# Fitting an antibody to a staphylococcal surface protein

A lone phenylalanine ends the target chain, just beyond a helical stretch rich in glutamine and lysine. The target is an LPXTG surface protein from Staphylococcus aureus, possibly just one domain of it, and the binder is an antibody Fv. All structures and binding effects here come from computation, not experiment.

Target: MQKLKRAKNAEIAKIEAIQPATTTKDDAKQAITTKANERKAAIAQTQDITAEEIAAANADVDNAVTQANSNIEAANSQNDVDQAKTTGETSIDQVTQQLIKKQLHVMKSQQF

Starting design: VH: EVQLVESGGGLVQPGGSLRLSCAASGFTFSKFYMSWVRQAPGKGLEWVSLISSKGSRIYYADSVKGRFTISRDNSKNTLYLQMNSLRAEDTAVYYCARVRKLILYYIIDVWGQGTLVTVSS VL: DIQMTQSPSSLSASVGDRVTITCQASQDIYSGLNWYQQKPGKAPKLLIYDADTLWTGVPSRFSGSGSGTDFTFTISSLQPEDIATYYCQQGYSIPLTFGQGTKVEIK

Computed backbone of the complex, before any changes:
């Protein structure tokens, strides 16, 4: 009786260690939201882009968040959660990088 | 011709004060962030302070917080650095620098010639 | 704070040599790296911004590459007038920080 309970508890612990905890997925989604909010705040404070460009950039950030959260929720391992988070963070970064490249292009033009 | 010309450097005793000025010309001063960057003799570059185009955002290196005050007068096209409680480690050439502010990105695109501050007993 | 580590601290090369300087950031700075040249007794000047984009009037023998944390600056064919100290600088986070510099000399 006691030997069987310990063997069963050990197997349960192994299974629980393999599958990502709900708080791990929630932490990844929170990191995505935090980064999105920081980038939206930076975009909103920029004076050298149009209101239309700001709105488009904010929509692109929202789409990246939606896709990242979907990928995180679908993940079946800690490695897949981490990869989905990193991919989502990269997508959000690309929005601000595209705007930075536009500002740099304007800066090049002003040198001539 | 974009130019930045620093002045006000000199020899001062520890605990003393100096005020540096930087006269800007050849560009619309009020549209740019400005910075002070210093270089101790024989050493590398160290960022000191940054001020936004309107003066509403100001940043300092930890090594100078509470002792140095950056300011600007956009009607005179002039940047200032008030340096108080000077220490021997503040001895450096101080460069005035023009900064382009992008989203999450700063570029120093014009430097002045520098003015030497020597803090020695 | 983001630390910038340059390598090497100094180098000697012959005219016509390819010179390579590396710069490593302690955290991701994307492409937000600038390179400056400081000739002896002179103020620094901007050579490269956004990791790989030459500033106006900079000779094409200068180039930069990299993103994230690892960056490279190259002089394709060293000239006598390139004797200087070269600095990388990250522009993404306050405080703005510089590498310690690389002194380039002619043999």
């Amino acid at each position: 009786m006691q030997k069987l309970k310990r063997a069963k508890n050990a197997e349960i612990a192994k299974i629980e260690a393999i599958q990502p905890a709900t708080t791990t997925k929630d932490d990844a989604k929170q990191a995505i939201t935090t980064k999105a909010n920081e980038r939206k705040a930076a975009i909103a404070q920029t004076q050298d882009i149009t209101a239309e460009e700001i709105a488009a950039a904010n929509a692109d950030v929202d789409n990246a968040v939606t896709q990242a959260n979907s990928n995180i929720e679908a993940a079946n391992s800690q490695n897949d959660v981490d990869q989905a988070k990193t991919t989502g963070e990269t997508s959000i970064d690309q929005v601000t990088q595209q705007l930075i490249k536009k500002q740099l292009h304007v800066m090049k033009s002003q040198q001539f | 011709e974009v130019q930045l010309v620093e002045s006000g450097g000199g020899l001062v005793q520890p605990g003393g004060s100096l005020r540096l000025s930087c006269a800007a010309s050849g560009f619309t001063f009020s549209k740019f962030y400005m910075s002070w960057v210093r270089q101790a003799p024989g050493k590398g570059l160290e960022w000191v302070s940054l001020i936004s185009s309107k003066g509403s955002r100001i940043y300092y290196a930890d090594s100078v917080k509470g002792r140095f005050t950056i300011s600007r007068d956009n009607s005179k096209n002039t940047l200032y650095l008030q340096m108080n409680s000077l220490r021997a480690e503040d001895t450096a050439v101080y460069y005035c620098a023009r900064v382009r502010k992008l989203i999450l990105y700063y570029i120093i695109d014009v430097w002045g010639q520098g003015t030497l501050v020597t803090v020695s007993s | 704070d983001i630390q910038m580590t340059q390598s090497p601290s100094s180098l000697s090369a012959s005219v016509g040599d390819r010179v390579t300087i590396t710069c490593q950031a302690s955290q991701d700075i994307y492409s937000g790296l600038n390179w400056y040249q400081q000739k002896p007794g002179k103020a620094p000047k901007l050579l490269i911004y956004d990791a790989d984009t030459l500033w106006t009037g900079v000779p094409s023998r200068f180039s930069g590459s990299g993103s994230g944390t690892d960056f490279t600056f190259t002089i394709s064919s060293l000239q006598p007038e390139d004797i200087a100290t070269y600095y990388c600088q990250q522009g993404y986070s306050i405080p703005l920080t510089f590498g310690q510099g690389t002194k380039v000399e002619i043999k």

H: and L: mark the antibody's heavy and light chains, each numbered sequentially, and residues without a prefix belong to the target. Each step edits the template, meaning the best design so far, and is judged against it.

## Step 1

Problem: Does isoleucine in place of H:Leu102 weaken binding?

Solution: No, it is predicted to strengthen it greatly, and this variant becomes the template. Both side chains pack from CDR-H3 against Gln103 and Leu104, but their surroundings change. H:Phe32 now meets Gln47, H:Lys101 hydrogen-bonds to Gln47 backbone to backbone, and the H:Ile103 backbone trades a bond to Gln103 for one to Thr46. Two contacts with Met107 disappear. Isoleucine branches nearer the backbone, which may favor a loop shape suited to Thr46 and Gln47.

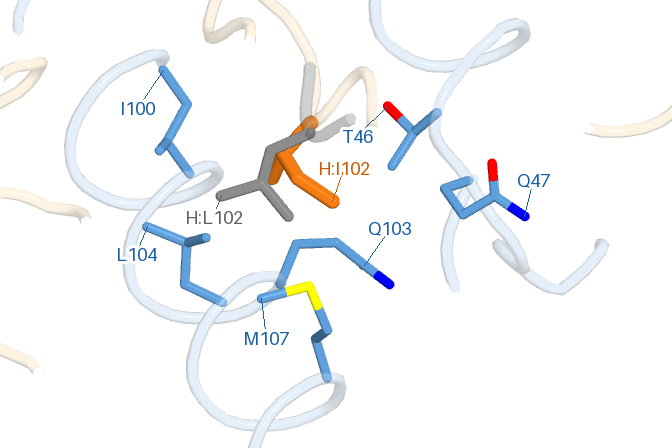
Isoleucine in place of H:Leu102 near Thr46, Gln47, Gln103 and Leu104, with the old side chain gray, the new one orange and target residues blue. These views use one predicted model apiece and draw its polar contacts as dashes; the text counts only contacts that most of the models share.

## Step 2

Problem: With valine in place of H:Ile103, is binding stronger or weaker?

Solution: Weaker, by prediction, so the template stays. Valine keeps the backbone bond to Thr46 and the packing against Ala42, Ile43, Leu99 and Ile100, but its side chain touches Thr96 instead of Thr46. H:Leu104 loses Thr96, and L:Thr56 loses a hydrogen bond to Gln111. Being one carbon smaller may alter how the loop sits in this hydrophobic patch.

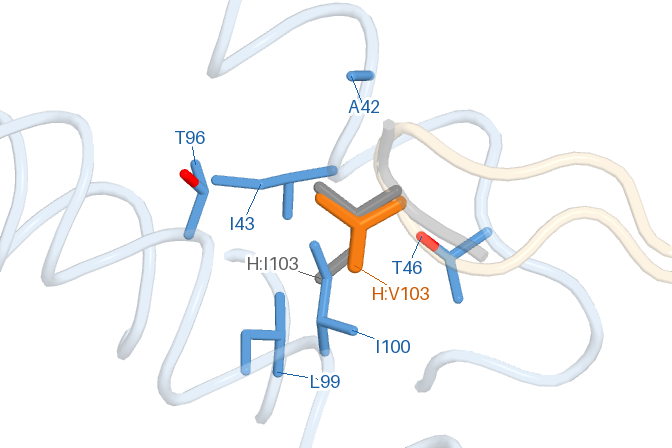
Valine in place of H:Ile103, with Ala42, Ile43, Thr46, Thr96, Leu99 and Ile100.

## Step 3

Problem: Might phenylalanine in place of H:Tyr33, leucine in place of H:Ile102 and glycine in place of H:Leu104 make a poorer binder?

Solution: Yes, much poorer binding is expected, with no reliable bound pose. In the template, H:Tyr33 only grazes Gln45, while H:Leu104 rests on Arg39 and Thr96. Glycine removes that side chain and could loosen the loop, and leucine undoes step 1. The edits' separate effects are unknown.

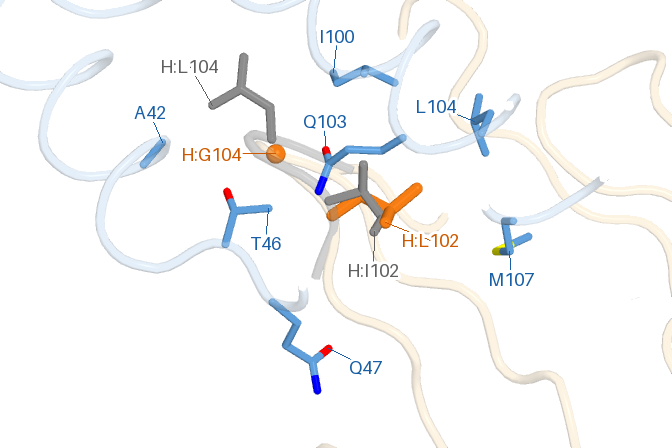
Leucine in place of H:Ile102 and glycine in place of H:Leu104, near Ala42, Thr46, Gln103 and Leu104.

## Step 4

Problem: How does histidine in place of L:Trp55 compare with the template?

Solution: It probably underperforms by a wide margin, and the model cannot place it confidently. The CDR-L2 tryptophan lies against Gln111, near the target's end. Histidine is smaller and more polar, but that one contact does not explain so large a change.

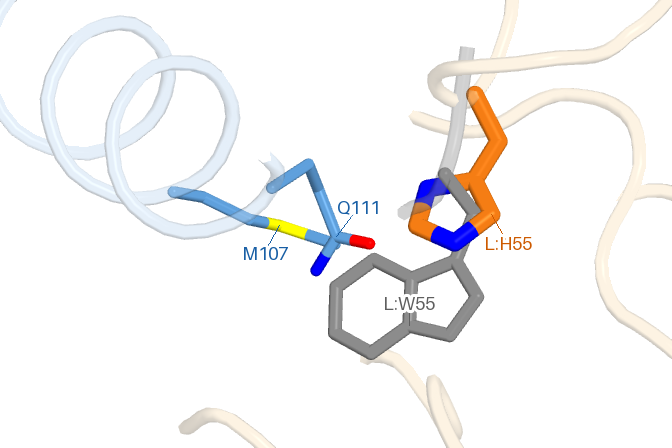
Histidine in place of L:Trp55, with Met107 and Gln111.

## Step 5

Problem: Do tyrosine in place of H:Phe32 and lysine in place of H:Tyr33 weaken binding?

Solution: Yes, severely in the prediction, which finds no dependable pose. These CDR-H1 neighbors face Gln47 and Gln45, respectively. An added hydroxyl could disturb the packing on Gln47, or a flexible, charged lysine could be a poor substitute for a ring. Either edit, or both, may be responsible.

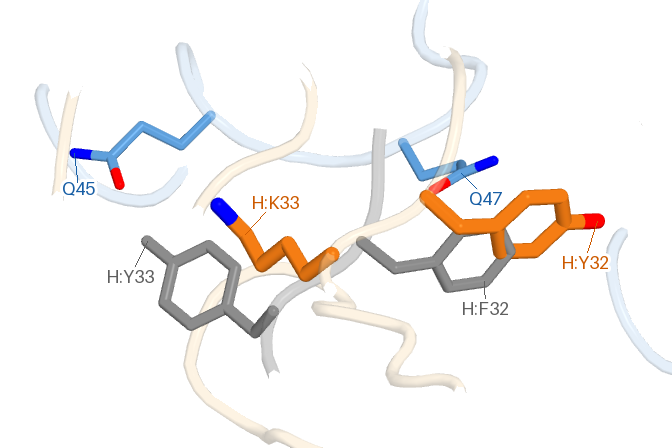
Tyrosine in place of H:Phe32 and lysine in place of H:Tyr33, with Gln45 and Gln47.

## Step 6

Problem: Which word fits binding with arginine in place of H:Tyr33 and valine in place of H:Tyr105: stronger or weaker?

Solution: Weaker, and by a large predicted margin, with the pose left uncertain. H:Tyr105 in CDR-H3 hydrogen-bonds to Gln97 and packs on Ile100. Valine cannot make that bond and has less reach. The arginine, replacing a light touch on Gln45, may also contribute.

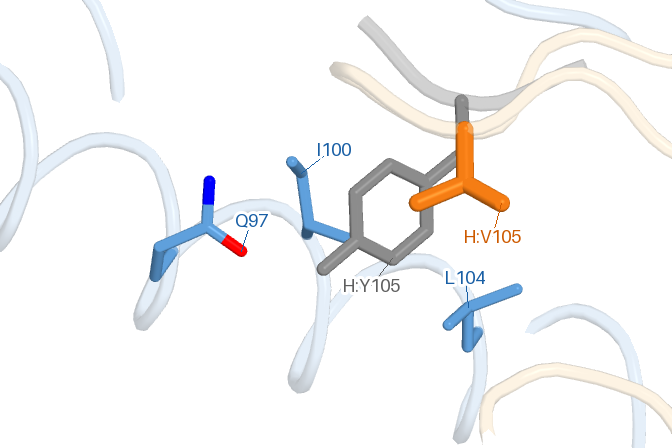
Valine in place of H:Tyr105, laid onto the template's pose beside Gln97, Ile100 and Leu104.

## Step 7

Problem: Would you expect poorer binding with serine in place of H:Arg57, methionine in place of L:Tyr30 and glutamate in place of L:Asp50?

Solution: Yes, far poorer binding is expected. Serine gives up the CDR-H2 arginine's packing on Gln45. Methionine keeps the CDR-L1 contact with Gln97 and adds Asp93. Glutamate still touches Leu104 but loses aspartate's packing and salt bridge with Lys101. That lost charge pair is a plausible cost, though it is not tested alone.

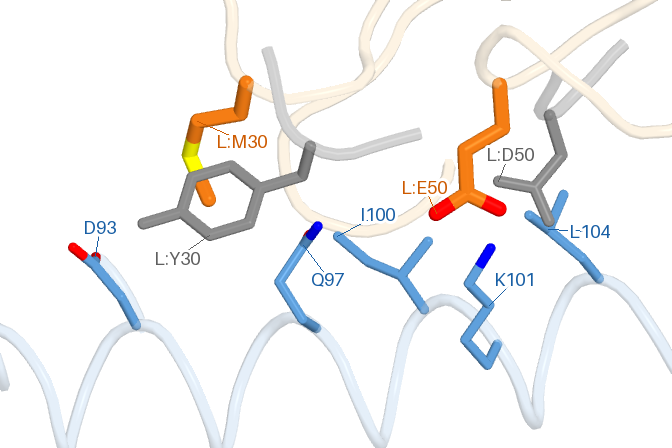
Glutamate in place of L:Asp50 and methionine in place of L:Tyr30, with Asp93, Gln97, Lys101 and Leu104.

## Step 8

Problem: How does proline in place of H:Tyr105 affect the binder?

Solution: It probably falls far short of the template, and no convincing pose emerges. Proline offers neither a hydroxyl for Gln97 nor a broad face for Ile100, and it constrains the backbone. This single edit suggests that the tyrosine, or the loop shape it allows, matters a great deal.

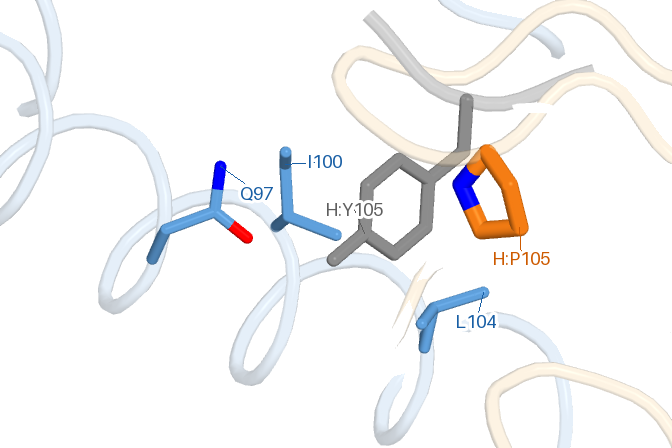
Proline in place of H:Tyr105, laid onto the template's pose beside Gln97, Ile100 and Leu104.

## Step 9

Problem: Do histidine in place of L:Tyr30, threonine in place of L:Ser31 and lysine in place of L:Tyr49 weaken binding?

Solution: Yes, the predicted loss is large, and the model settles on no pose. In the template, L:Tyr30 packs on Gln97, L:Ser31 brushes Lys101, and the framework residue L:Tyr49 covers Leu104 and Met107. Lysine would bring charge to that hydrophobic surface, close to the target's own lysines. This mismatch is one possible cause among the three edits.

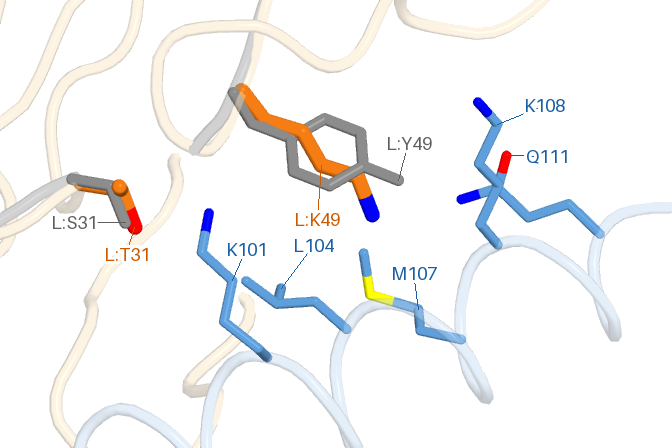
Lysine in place of L:Tyr49 and threonine in place of L:Ser31, laid onto the template's pose near Lys101, Leu104, Met107 and Lys108.

## Step 10

Problem: Is binding stronger or weaker with tryptophan in place of H:Phe32, histidine in place of H:Ile102 and tryptophan in place of L:Tyr92?

Solution: Much weaker in the model, with no trustworthy pose. Histidine puts a polar ring where isoleucine meets Gln103 and Leu104. The tryptophans add bulk where H:Phe32 packs on Gln47 and where L:Tyr92, in CDR-L3, skims Gln97. Crowding or polarity could each be at fault.

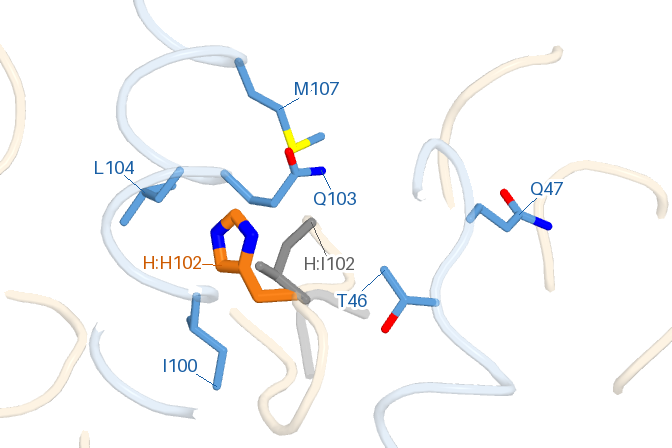
Histidine in place of H:Ile102, near Thr46, Ile100, Gln103 and Leu104.

## Step 11

Problem: Might threonine in place of H:Arg57, valine in place of H:Ile103 and lysine in place of L:Trp55 bind the target more poorly?

Solution: No, this variant should bind better, and it becomes the template. Threonine hardly reaches Gln45, and valine shifts its contacts as in step 2. Lysine packs on Phe112, whereas tryptophan met Gln111. H:Asp109 and L:Tyr49 also gain Phe112, and H:Ile102 gains Thr46, although L:Tyr49 loses Met107 and L:Thr56 a bond to Gln111.

A slender lysine may leave room for the terminal phenyl ring while lining it with its carbon chain. No edit can take sole credit, but valine's poorer result alone shows that context matters.

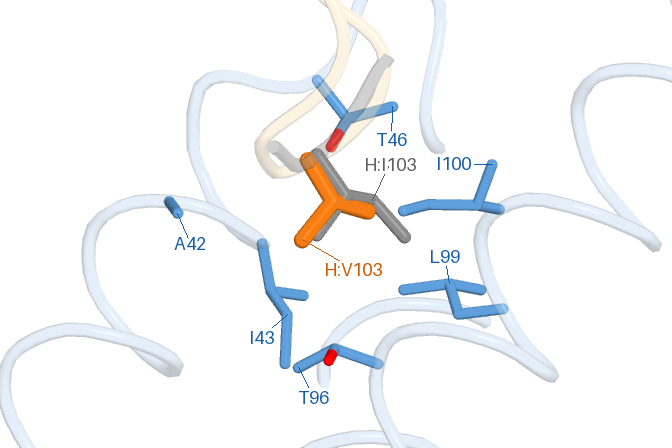
Valine in place of H:Ile103, with Ala42, Ile43, Thr46, Thr96, Leu99 and Ile100.

## Step 12

Problem: How does serine in place of H:Tyr105 measure up to the template?

Solution: It probably performs far worse. Tyrosine now packs on Ile100 and Leu104, whereas serine holds no lasting contact. H:Ile102 also loses Thr46 and Ile100, and new hydrogen bonds to Gln103 and Gln110 elsewhere in the loop apparently do not compensate. Alongside valine and proline, this points to a need for the large ring.

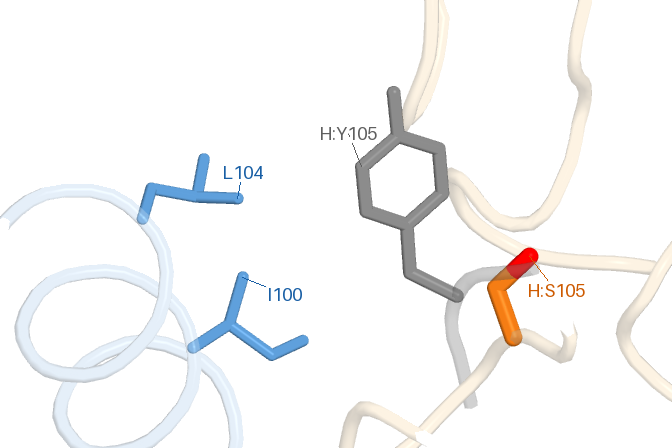
Serine in place of H:Tyr105, with Ile100 and Leu104.

## Step 13

Problem: Does proline in place of H:Phe32 weaken binding?

Solution: Yes, it is predicted to. Proline scarcely reaches Gln47, where phenylalanine packed, and the neighboring H:Lys31 loses its backbone bond to that residue. CDR-H3 gains some contacts and loses others. The hold on Gln47 seems to depend on both the ring and the shape of CDR-H1.

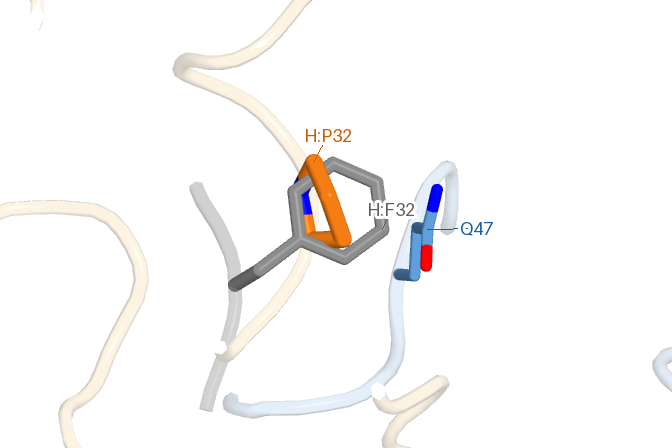
Proline in place of H:Phe32, with Gln47.

## Step 14

Problem: Does asparagine in place of L:Thr56 make binding stronger or weaker?

Solution: Neither; predicted binding is about equal, and threonine stays. Both residues hydrogen-bond to the Gln111 backbone and pair backbone to backbone with Phe112. Asparagine drops threonine's additional bond to Phe112 but packs on Gln111. Either small polar side chain seems adequate here.

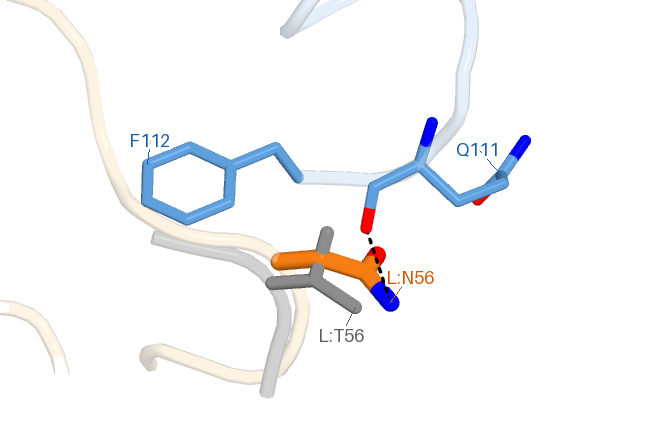
Asparagine in place of L:Thr56, with Gln111 and Phe112.

## Step 15

Problem: Should tryptophan in place of H:Tyr33 and leucine in place of L:Gly32 be expected to bind more poorly?

Solution: No, binding should improve, and both edits enter the template. Tryptophan packs on Gln45, replacing the hydrogen bond tyrosine makes there in the template, and H:Lys101 gains a bond to Gln45. Leucine reaches from CDR-L1 to Ile100, where glycine had no steady contact. L:Tyr49 regains Met107 and the L:Leu54 backbone bonds to Lys108, while H:Ile102 loses Met107 and L:Tyr92 a bond to Gln97. Added nonpolar packing plausibly helps, though the two edits cannot be separated.

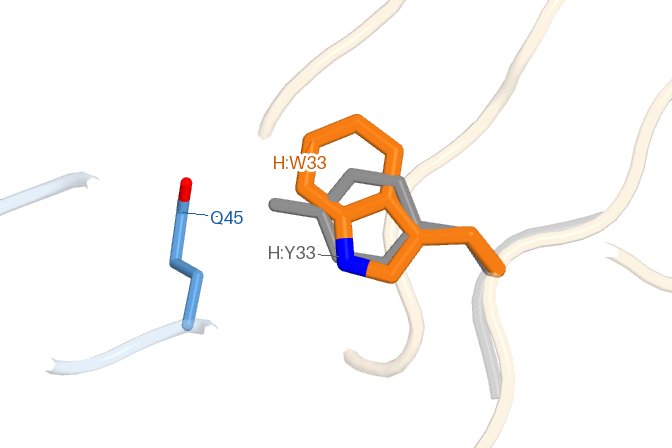
Tryptophan in place of H:Tyr33, with Gln45.

## Step 16

Problem: How do asparagine in place of H:Arg100, proline in place of H:Lys101 and proline in place of L:Leu32 affect the binder?

Solution: The variant probably trails the template by far. Arginine's salt bridge with Asp48 goes, and its packing on Phe112 fades. Proline at H:101 loses lysine's contacts with Gln45 and the backbone bond to Gln47, perhaps because it has no amide hydrogen. The other proline leaves Ile100. L:Asp50 gains a salt bridge with Lys108, but the combined losses appear to dominate.

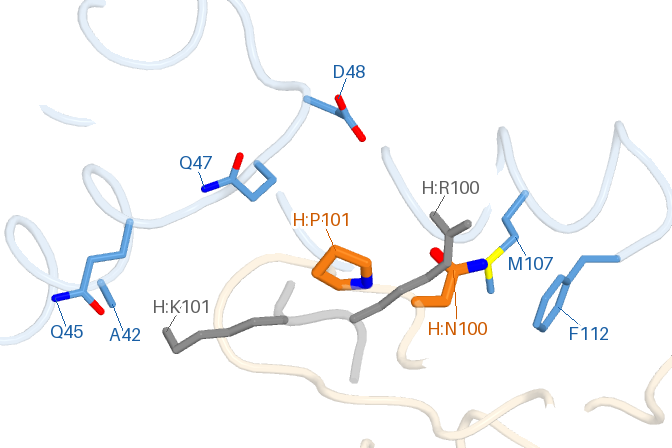
Asparagine in place of H:Arg100 and proline in place of H:Lys101, with Gln45, Gln47, Asp48 and Phe112.

## Step 17

Problem: Does glutamine in place of L:Leu54 weaken binding?

Solution: No, predicted binding looks unaffected, and leucine is kept. This CDR-L2 position bonds to Lys108 through its backbone in both designs, which probably explains why the side chain makes little difference.

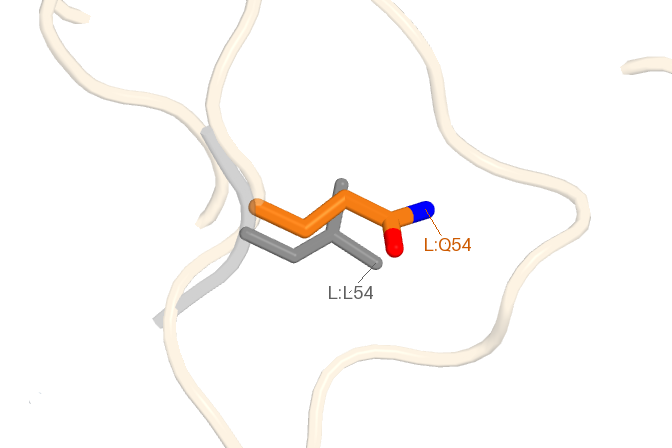
Glutamine in place of L:Leu54, with no target residue close enough to be drawn.

## Step 18

Problem: With asparagine in place of H:Asp109 and glutamate in place of L:Asp50, is binding stronger or weaker?

Solution: Weaker, according to the model, so neither edit is kept. Asparagine still packs on Phe112, and this time glutamate retains both Leu104 and the salt bridge with Lys101. These contacts do not explain the decline. Losses elsewhere, at Gln47, Thr46 and Thr96, suggest that the altered charge or length shifts the fit.

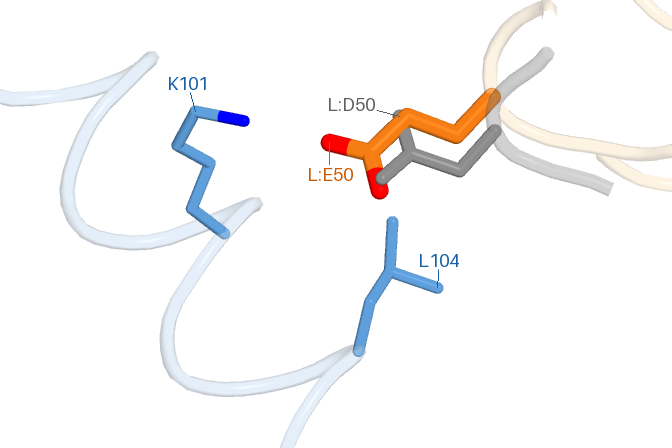
Glutamate in place of L:Asp50, with Lys101 and Leu104.

## The resulting design

The best design is the template from step 15, which carries H:Trp33, H:Thr57, H:Ile102, H:Val103, L:Leu32 and L:Lys55. It is predicted to bind far better than the starting design, with a confidently modelled interface.

Final design: VH: EVQLVESGGGLVQPGGSLRLSCAASGFTFSKFWMSWVRQAPGKGLEWVSLISSKGSTIYYADSVKGRFTISRDNSKNTLYLQMNSLRAEDTAVYYCARVRKIVLYYIIDVWGQGTLVTVSS VL: DIQMTQSPSSLSASVGDRVTITCQASQDIYSLLNWYQQKPGKAPKLLIYDADTLKTGVPSRFSGSGSGTDFTFTISSLQPEDIATYYCQQGYSIPLTFGQGTKVEIK

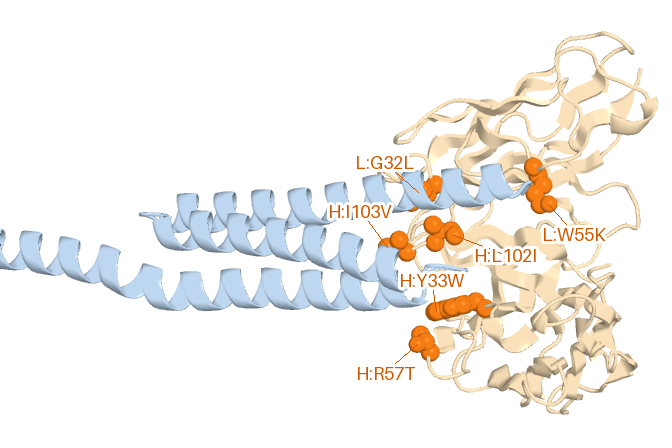
The whole final complex, with the target pale blue, the binder pale orange and side chains that differ from the start as orange spheres.

## What this target wants

The predictions favor a hydrophobic CDR-H3 laid across the helices. Isoleucine at H:102 and a large ring at H:105 cover Ile100 and Leu104, helped by L:Leu32 and L:Tyr49. A branched aliphatic residue at H:103 meets Ala42 and Leu99, with valine favored only alongside other edits, while H:Leu104 rests on Arg39 and Thr96.

Along the loop from Gln45 to Asp48, they favor aromatic packing from H:Phe32 and H:Trp33, backbone bonds from H:Lys31, H:Lys101 and H:Val103, and a salt bridge from H:Arg100. L:Asp50 supplies another salt bridge, to Lys101. Phe112 is surrounded by H:Arg100, H:Asp109, L:Leu46, L:Tyr49 and L:Lys55, with a small polar residue at L:56 bonding to the target's backbone. L:54 tolerates leucine or glutamine.

The clearest things to avoid are serine or proline at H:105, proline at H:32 and histidine at L:55, each predicted to weaken binding on its own. Glutamate at L:50 and positive charge at H:33 or L:49 also look unfavorable, though they appear only in combination with other edits.